User: How can a nanobody grip a surface where aromatic and aliphatic side chains lie among polar amides, which need hydrogen bonds when buried? That is the problem at this site on a bacterial C-methyltransferase domain-containing protein.

Target: MANVSRLMYSRFQETLHYYHYTKDLLTAYLIKLYQQGEKTINIYGTGQLAEITYYAGIGTPLKLNAIISDDPSKEKFLGQQTISIENFLSQYSNYHNLSNQKIIILSTNNPERLTKEINKYKNISKNIKIINIESVLKTIT

Starting nanobody: EVQLVESGGGLVQAGESLRLSCAASGSISSAFVMGWYRQPPGKQREGVAAIWNGGNTGYAESVKGRFAISKANAKNTVYLQMNSLRPEDTAVYYCKVSRGSKSYWGQGTQVTVSS

This is the structural model for those sequences.
Amino acid sequence: MANVSRLMYSRFQETLHYYHYTKDLLTAYLIKLYQQGEKTINIYGTGQLAEITYYAGIGTPLKLNAIISDDPSKEKFLGQQTISIENFLSQYSNYHNLSNQKIIILSTNNPERLTKEINKYKNISKNIKIINIESVLKTIT
Amino acid sequence: EVQLVESGGGLVQAGESLRLSCAASGSISSAFVMGWYRQPPGKQREGVAAIWNGGNTGYAESVKGRFAISKANAKNTVYLQMNSLRPEDTAVYYCKVSRGSKSYWGQGTQVTVSS
């Protein structure tokens, strides 16, 4: 009885520590991104890491443009409307001079499908930078 | 469902300015991109300008530096300021709003630029 309650409490503390630790690291990283001249970000994914990344961004001057989701059941995430990869890319590709604007996508999922879809839009693909958040976290820890 | 109403078109002389408005009715609070297309006489509809949820903008090369897109979130309205108008800018101008998998179009407003 007491051992089960301690294990459950310990797992709760580990989850809170992971969340706060990860958010603080990402906030510091995103501040550096802003200091390097970026103004706007997009988030790919709707899981726990996407949530942490979203709230880390709120602690910075960066503006969120879109939350990109492959999950049709996730029409909203954190009070924000989501958009599919295809609709995100096609709307950018409709305007010629968007090829001159840098598009930052913070990927919290495996970016393989995102990368495949980006390659279909050659007029904008060179201006899209994918930042893998798991890789960022491994580098700064 | 979103309904879009353009206004501000008309007849002007080359070199003059016009400001187009696109008022949205219905639920567009989460629109990802709003923009303007135009259809010149006898030609295909082409993209003119867009503004994204995060404030980024994009322009067709032919209007860059002369046109400016903006939005007023409190009014659900997108604007196109068109300066230094040329006869080549003569077209029906359409507002477009994209949200999720759907796009919505206005009925259009005529802009005619005479020399």

Reply: It has to cover the nonpolar groups while leaving the polar ones a partner or access to water. All structures and outcomes here are computed predictions, with no experiment behind them. Numbering runs sequentially along each chain, without an antibody scheme. Each design modifies the baseline, the best nanobody so far, and is compared with it.

User: The binder's Gly58, in CDR2, only grazes target Asn97 and Leu98. What does p.Gly58Arg do?

Reply: Predicted binding is reduced, so glycine stays. No reliable pose emerges, leaving it a guess that the long, charged side chain is hard to accommodate.

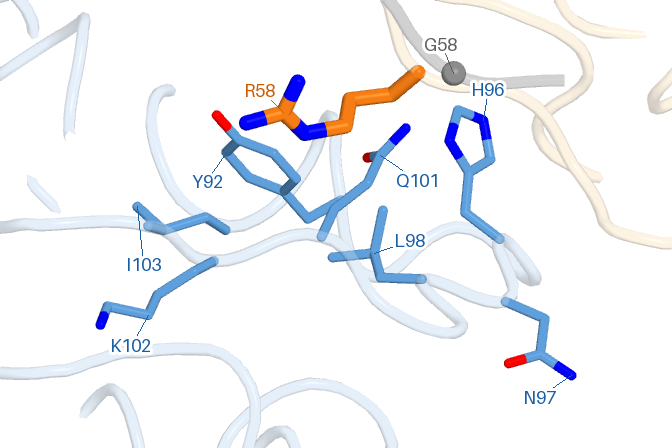
Mutation p.Gly58Arg near target Asn97, Leu98 and Gln101, with the old side chain gray, the new one orange and target residues blue. The close-ups each come from a single predicted structure, whose polar contacts are dashed; the text follows the consensus of the predictions, so the two can differ.

User: In CDR1, Val33 rests against target Gln91. What about p.Val33Ala?

Reply: Predicted binding is essentially unchanged, and the baseline keeps valine. Alanine's placement is uncertain, but valine's two methyl groups seem to add little at this stage.

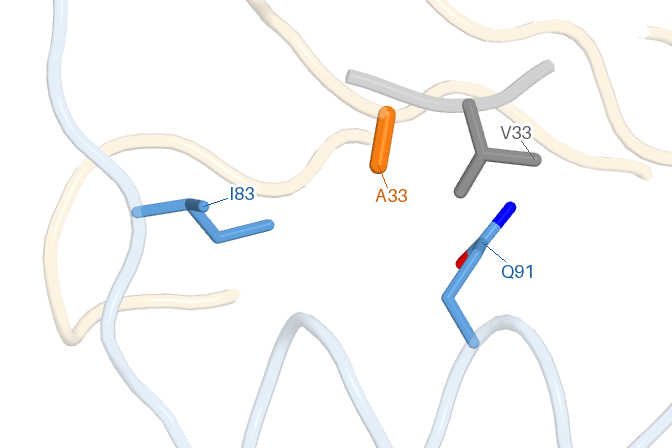
Mutation p.Val33Ala beside target Ile83 and Gln91.

User: Its neighbor Phe32 lies against target Ala66 and Ile83. How does p.Phe32Tyr fare?

Reply: The added hydroxyl leaves predicted binding about the same and is not adopted. The modelled complex is too uncertain to show whether it finds a partner.

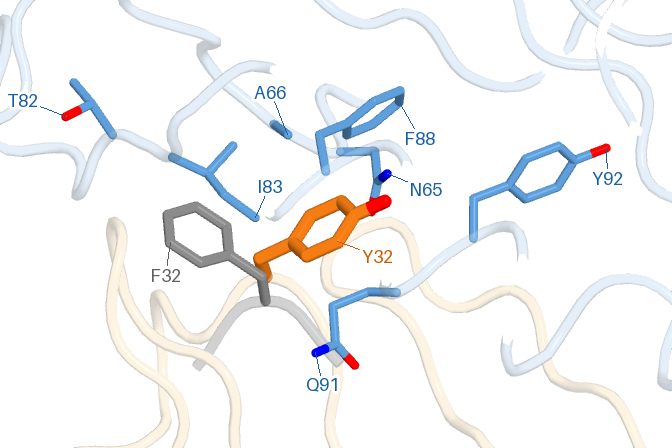
Mutation p.Phe32Tyr with target Ala66, Ile83 and Phe88.

User: And p.Phe32Leu, replacing that same ring on target Ala66 and Ile83?

Reply: Predicted binding is improved, making this the baseline. Leucine sits against target Phe88 and Gln91. The binder's Val33 now reaches target Tyr95, while its Tyr37 and Asn56 gain hydrogen bonds to the target's Asn94 backbone and Gln101, respectively. Binder Trp52 loses contact with target Leu98. A smaller, still hydrophobic side chain may let the nanobody settle better against the target helix.

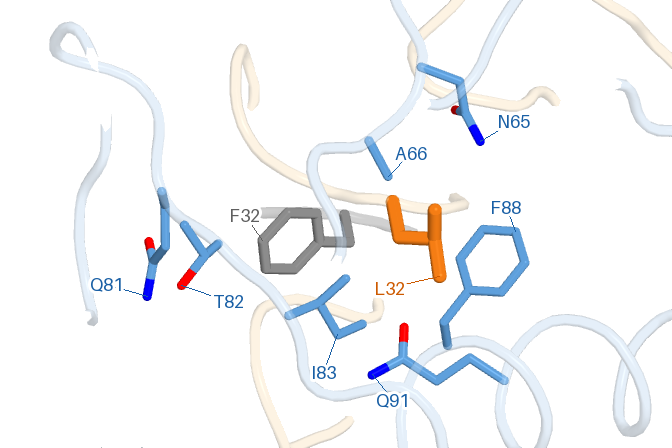
Mutation p.Phe32Leu among target Ile83, Phe88 and Gln91.

User: In CDR2, Asn56 now touches and hydrogen-bonds to target Thr40 and Gln101, while Gly58 skims target Leu98. What happens with p.Asn56Asp/p.Gly58Ser?

Reply: Predicted binding is greatly improved, and both mutations carry forward. Asp56 touches both target residues but hydrogen-bonds only to Thr40, while Ser58 bonds to target Gln101 and rests on Leu98. Binder Trp52 and Ser98 gain contacts with target Gln91, and binder Tyr59 exchanges its backbone pairing with target Leu98 for one with Ser99. Serine plausibly fills a small polar gap, though neither mutation can be credited alone.

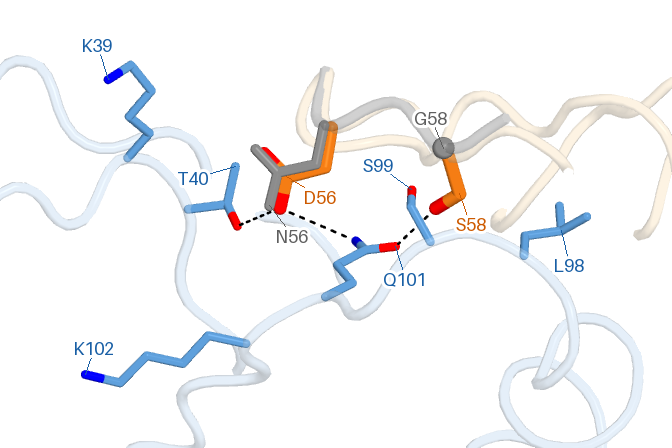
Mutations p.Asn56Asp/p.Gly58Ser near target Thr40, Leu98 and Gln101.

User: Binder Ala50 contacts target Tyr95, and Lys96 in CDR3 brushes target Gln91, Asn94 and Tyr95. What of p.Ala50Ile/p.Lys96His?

Reply: The pair sharply reduces predicted binding and is dropped. The nanobody shifts, with Ile50 on target Tyr92 and His96 scarcely reaching target Gln91. Binder Val33 and Tyr37 both lose target Tyr95. Isoleucine may crowd the space that ring occupies, but the histidine could also be responsible.

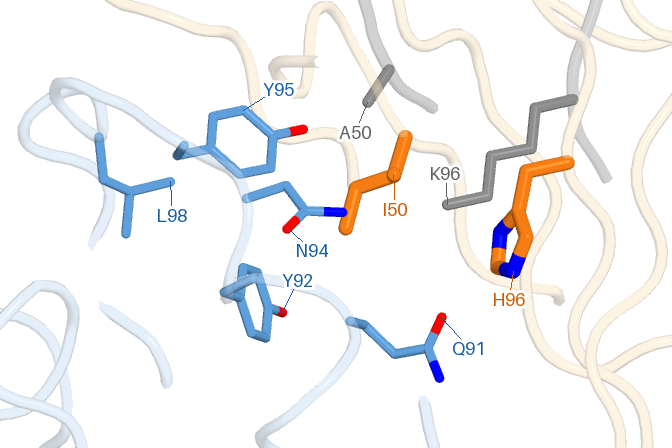
Mutations p.Ala50Ile/p.Lys96His with target Gln91, Tyr92 and Tyr95.

User: The baseline's Leu32 leans on target Gln91. What does p.Leu32Thr give?

Reply: Predicted binding is greatly reduced, so leucine remains. In an altered pose, threonine touches target Ala66 and Ile83 and hydrogen-bonds to the Gln81 backbone. Binder Val33 and Trp52 come away from target Tyr95, a loss the new bond apparently cannot repay.

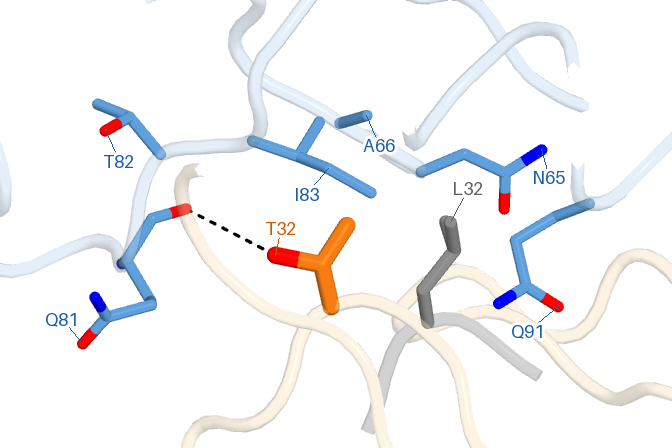
Mutation p.Leu32Thr near target Ala66, Gln81 and Ile83.

User: Consider p.Leu32Asp/p.Ser101Arg. Leucine contacts target Gln91, and the CDR3 serine only just reaches target Asn87.

Reply: There is a large reduction in predicted binding, and neither mutation is kept. Asp32 lies on target Ile83. Arg101 hydrogen-bonds to the target backbone at Ser69 and Asp71 and touches Pro72 and Ser84. The nanobody moves, however, taking its Val33, Tyr37 and Trp52 off target Tyr95. Placing a carboxylate against a nonpolar surface may be costly, although the two effects cannot be separated.

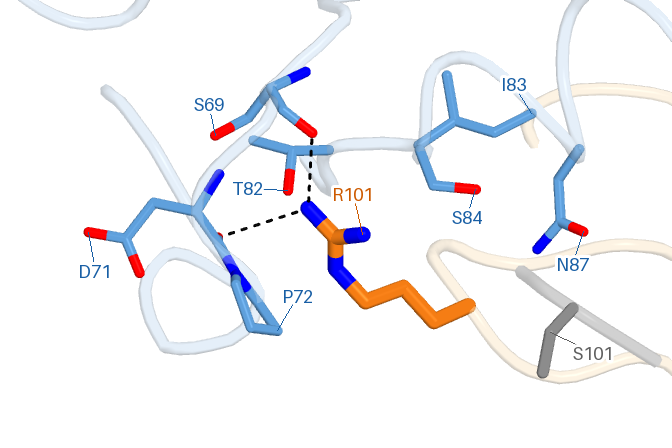
Mutation p.Ser101Arg with target Ser69, Asp71, Pro72 and Ser84.

User: Binder Val33 now contacts both Gln91 and Tyr95 on the target. How about p.Val33Trp?

Reply: Tryptophan strongly reduces predicted binding, and the baseline stands. There is no dependable pose to inspect. Since alanine is tolerated in the starting nanobody, excess bulk is a reasonable suspicion.

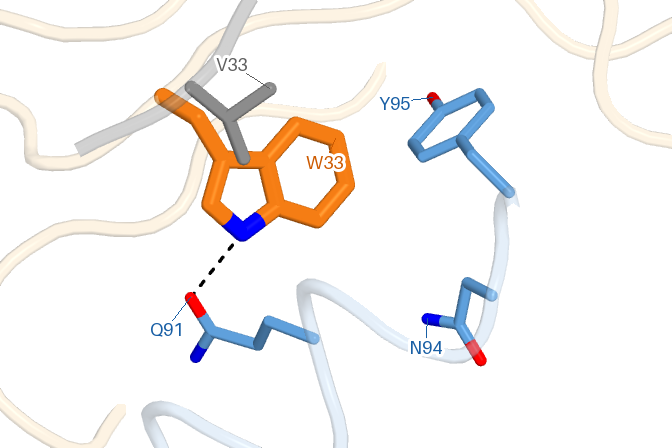
Mutation p.Val33Trp beside target Gln91, Asn94 and Tyr95.

User: Binder Ser58 touches target Leu98 and hydrogen-bonds to Gln101. What follows from p.Ser58Phe?

Reply: Predicted binding is reduced, so serine is retained. The ring meets target Gln91, Tyr92, Tyr95 and Leu98, but in a displaced pose that separates binder Val33 and Tyr37 from target Tyr95. Serine's hydrogen bond is also gone. Together with the arginine result, this suggests that the position suits a small residue.

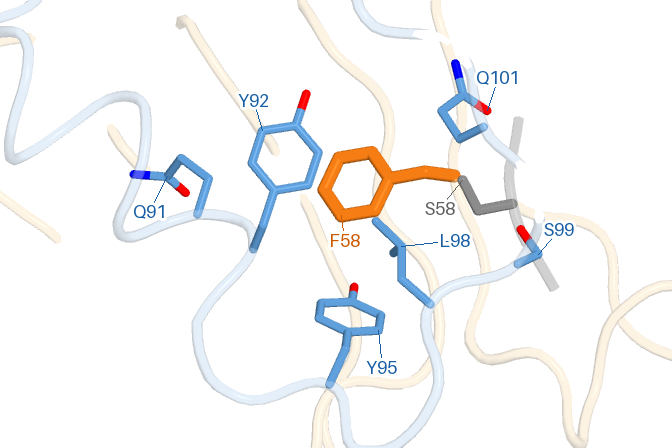
Mutation p.Ser58Phe among target Tyr92, Tyr95, Leu98 and Gln101.

User: Binder Tyr59 uses its backbone to hydrogen-bond with target Ser99. What is the effect of p.Tyr59Leu?

Reply: Predicted binding is much reduced, and tyrosine stays. Leucine makes only glancing contact with target Leu98, and the bonds to Ser99 disappear. Leucine has the same backbone groups, so the tyrosine side chain may serve to hold this stretch of the nanobody in position.

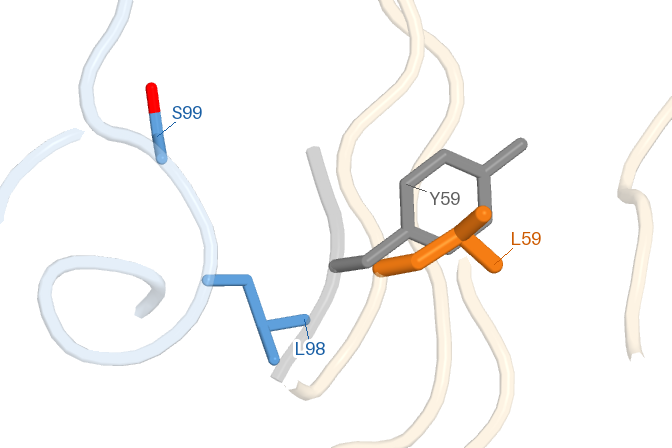
Mutation p.Tyr59Leu near target Leu98 and Ser99.

User: What if p.Leu32Gln puts an amide where leucine meets target Gln91?

Reply: This reduces predicted binding substantially and is discarded. Glutamine lies against target Ile83. Binder Val33 and Trp52 lose target Tyr95, and the backbone of binder Asn53 loses its bond to target Asn65. Glutamine is close to leucine in size, which points to nonpolar character mattering here.

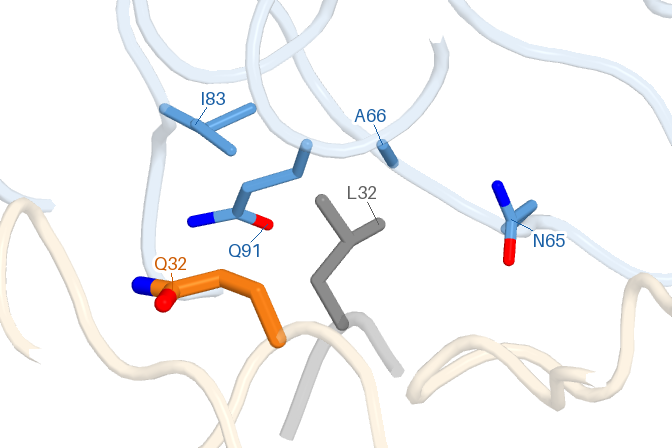
Mutation p.Leu32Gln with target Asn65, Ile83 and Gln91.

User: In CDR3, Ser98 hydrogen-bonds to target Gln91. How does p.Ser98Phe fare?

Reply: It improves predicted binding and joins the baseline. The ring lies against target Asn87 and Gln91, and binder Ser101 gains a hydrogen bond to that asparagine. Even polar side chains offer methylene groups and flat amide faces to a ring, and covering them probably outweighs the lost serine bond.

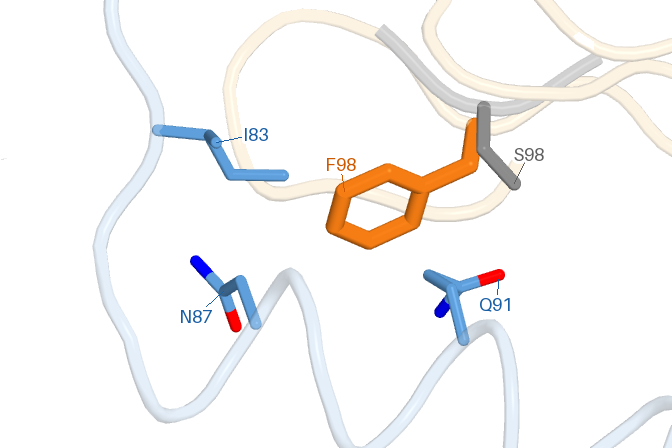
Mutation p.Ser98Phe beside target Ile83, Asn87 and Gln91.

User: The backbone of binder Thr57 hydrogen-bonds to target Gln101. What about p.Thr57Asp?

Reply: Predicted binding is effectively unchanged, so threonine is kept. Aspartate makes the same backbone bond, which presumably depends little on which of these side chains is present.

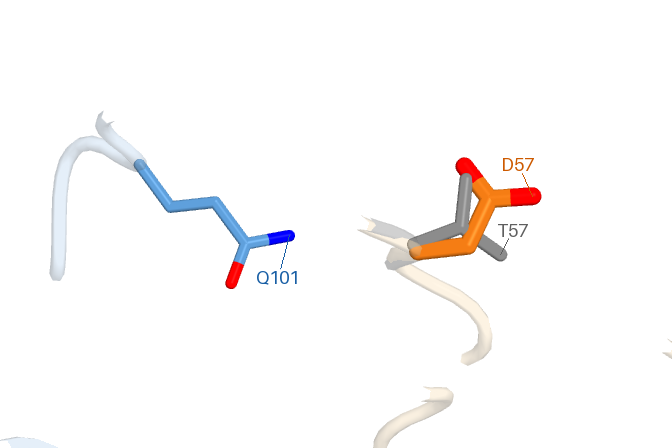
Mutation p.Thr57Asp next to target Gln101.

User: Binder Gly54 and Tyr59 make backbone hydrogen bonds to target Asn65 and Ser99, respectively. What does p.Gly54Leu/p.Tyr59His do?

Reply: Predicted binding is greatly reduced, leaving the baseline as it is. The nanobody cannot be placed with confidence, so contacts offer no explanation. Glycine may allow a turn that leucine strains, and replacing Tyr59 is already unfavorable with leucine, so either mutation could contribute.

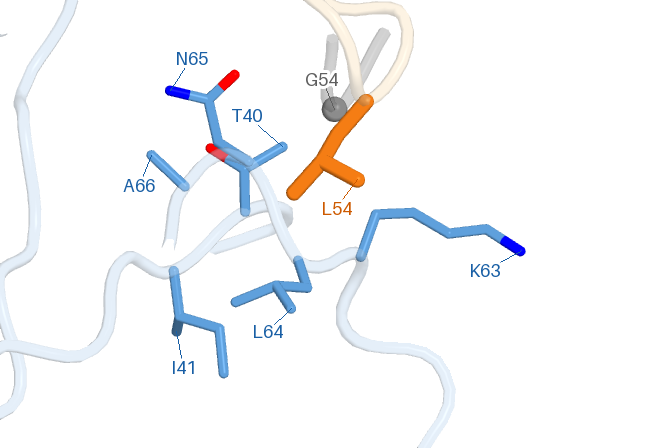
Mutation p.Gly54Leu, overlaid on the baseline's pose, near target Lys63, Leu64 and Asn65.

User: Which design comes out best overall?

Reply: It is p.Phe32Leu/p.Asn56Asp/p.Gly58Ser/p.Ser98Phe, with predicted binding greatly improved over the start and a confidently modelled interface.

Its sequence: EVQLVESGGGLVQAGESLRLSCAASGSISSALVMGWYRQPPGKQREGVAAIWNGGDTSYAESVKGRFAISKANAKNTVYLQMNSLRPEDTAVYYCKVFRGSKSYWGQGTQVTVSS

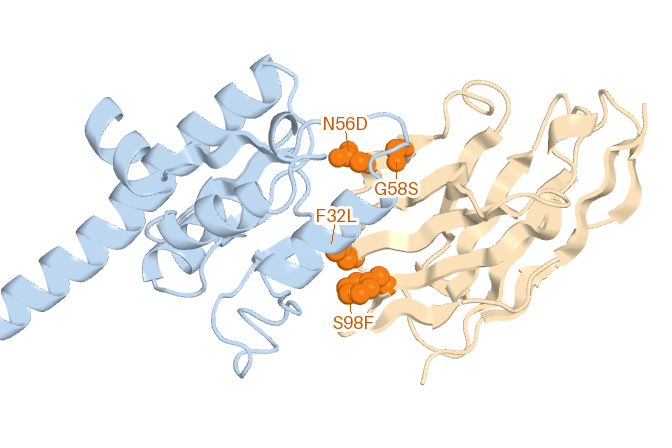
The whole final complex, with the target pale blue, the binder pale orange and side chains that differ from the start as orange spheres.

User: What does this target want from a binder?

Reply: The predictions favor nonpolar cover for the target helix, alongside hydrogen bonds to the nearby loops. Binder Val33, Tyr37, Ala50 and Trp52 gather around target Tyr95, while binder Leu32 and Phe98 help cover target Gln91. Among the residues tried, a medium aliphatic side chain does best at binder position 32 and an aromatic one at 98.

Along the loops, the predictions favor compact polar residues, with Asp56 and Ser58 as a pair facing target Thr40, Leu98 and Gln101. They also favor preserving the CDR2 backbone bonds: Asn53 and Gly54 to target Asn65, Thr57 to target Gln101, and Tyr59 to target Ser99.

They argue against small or amide-bearing polar residues at binder position 32, bulk at 33 or 58, and replacing Tyr59. Enlarging Ala50 or Gly54 is suspect too, though seen only in paired mutations. New contacts elsewhere are not expected to help when they come at the cost of the packing around target Tyr95.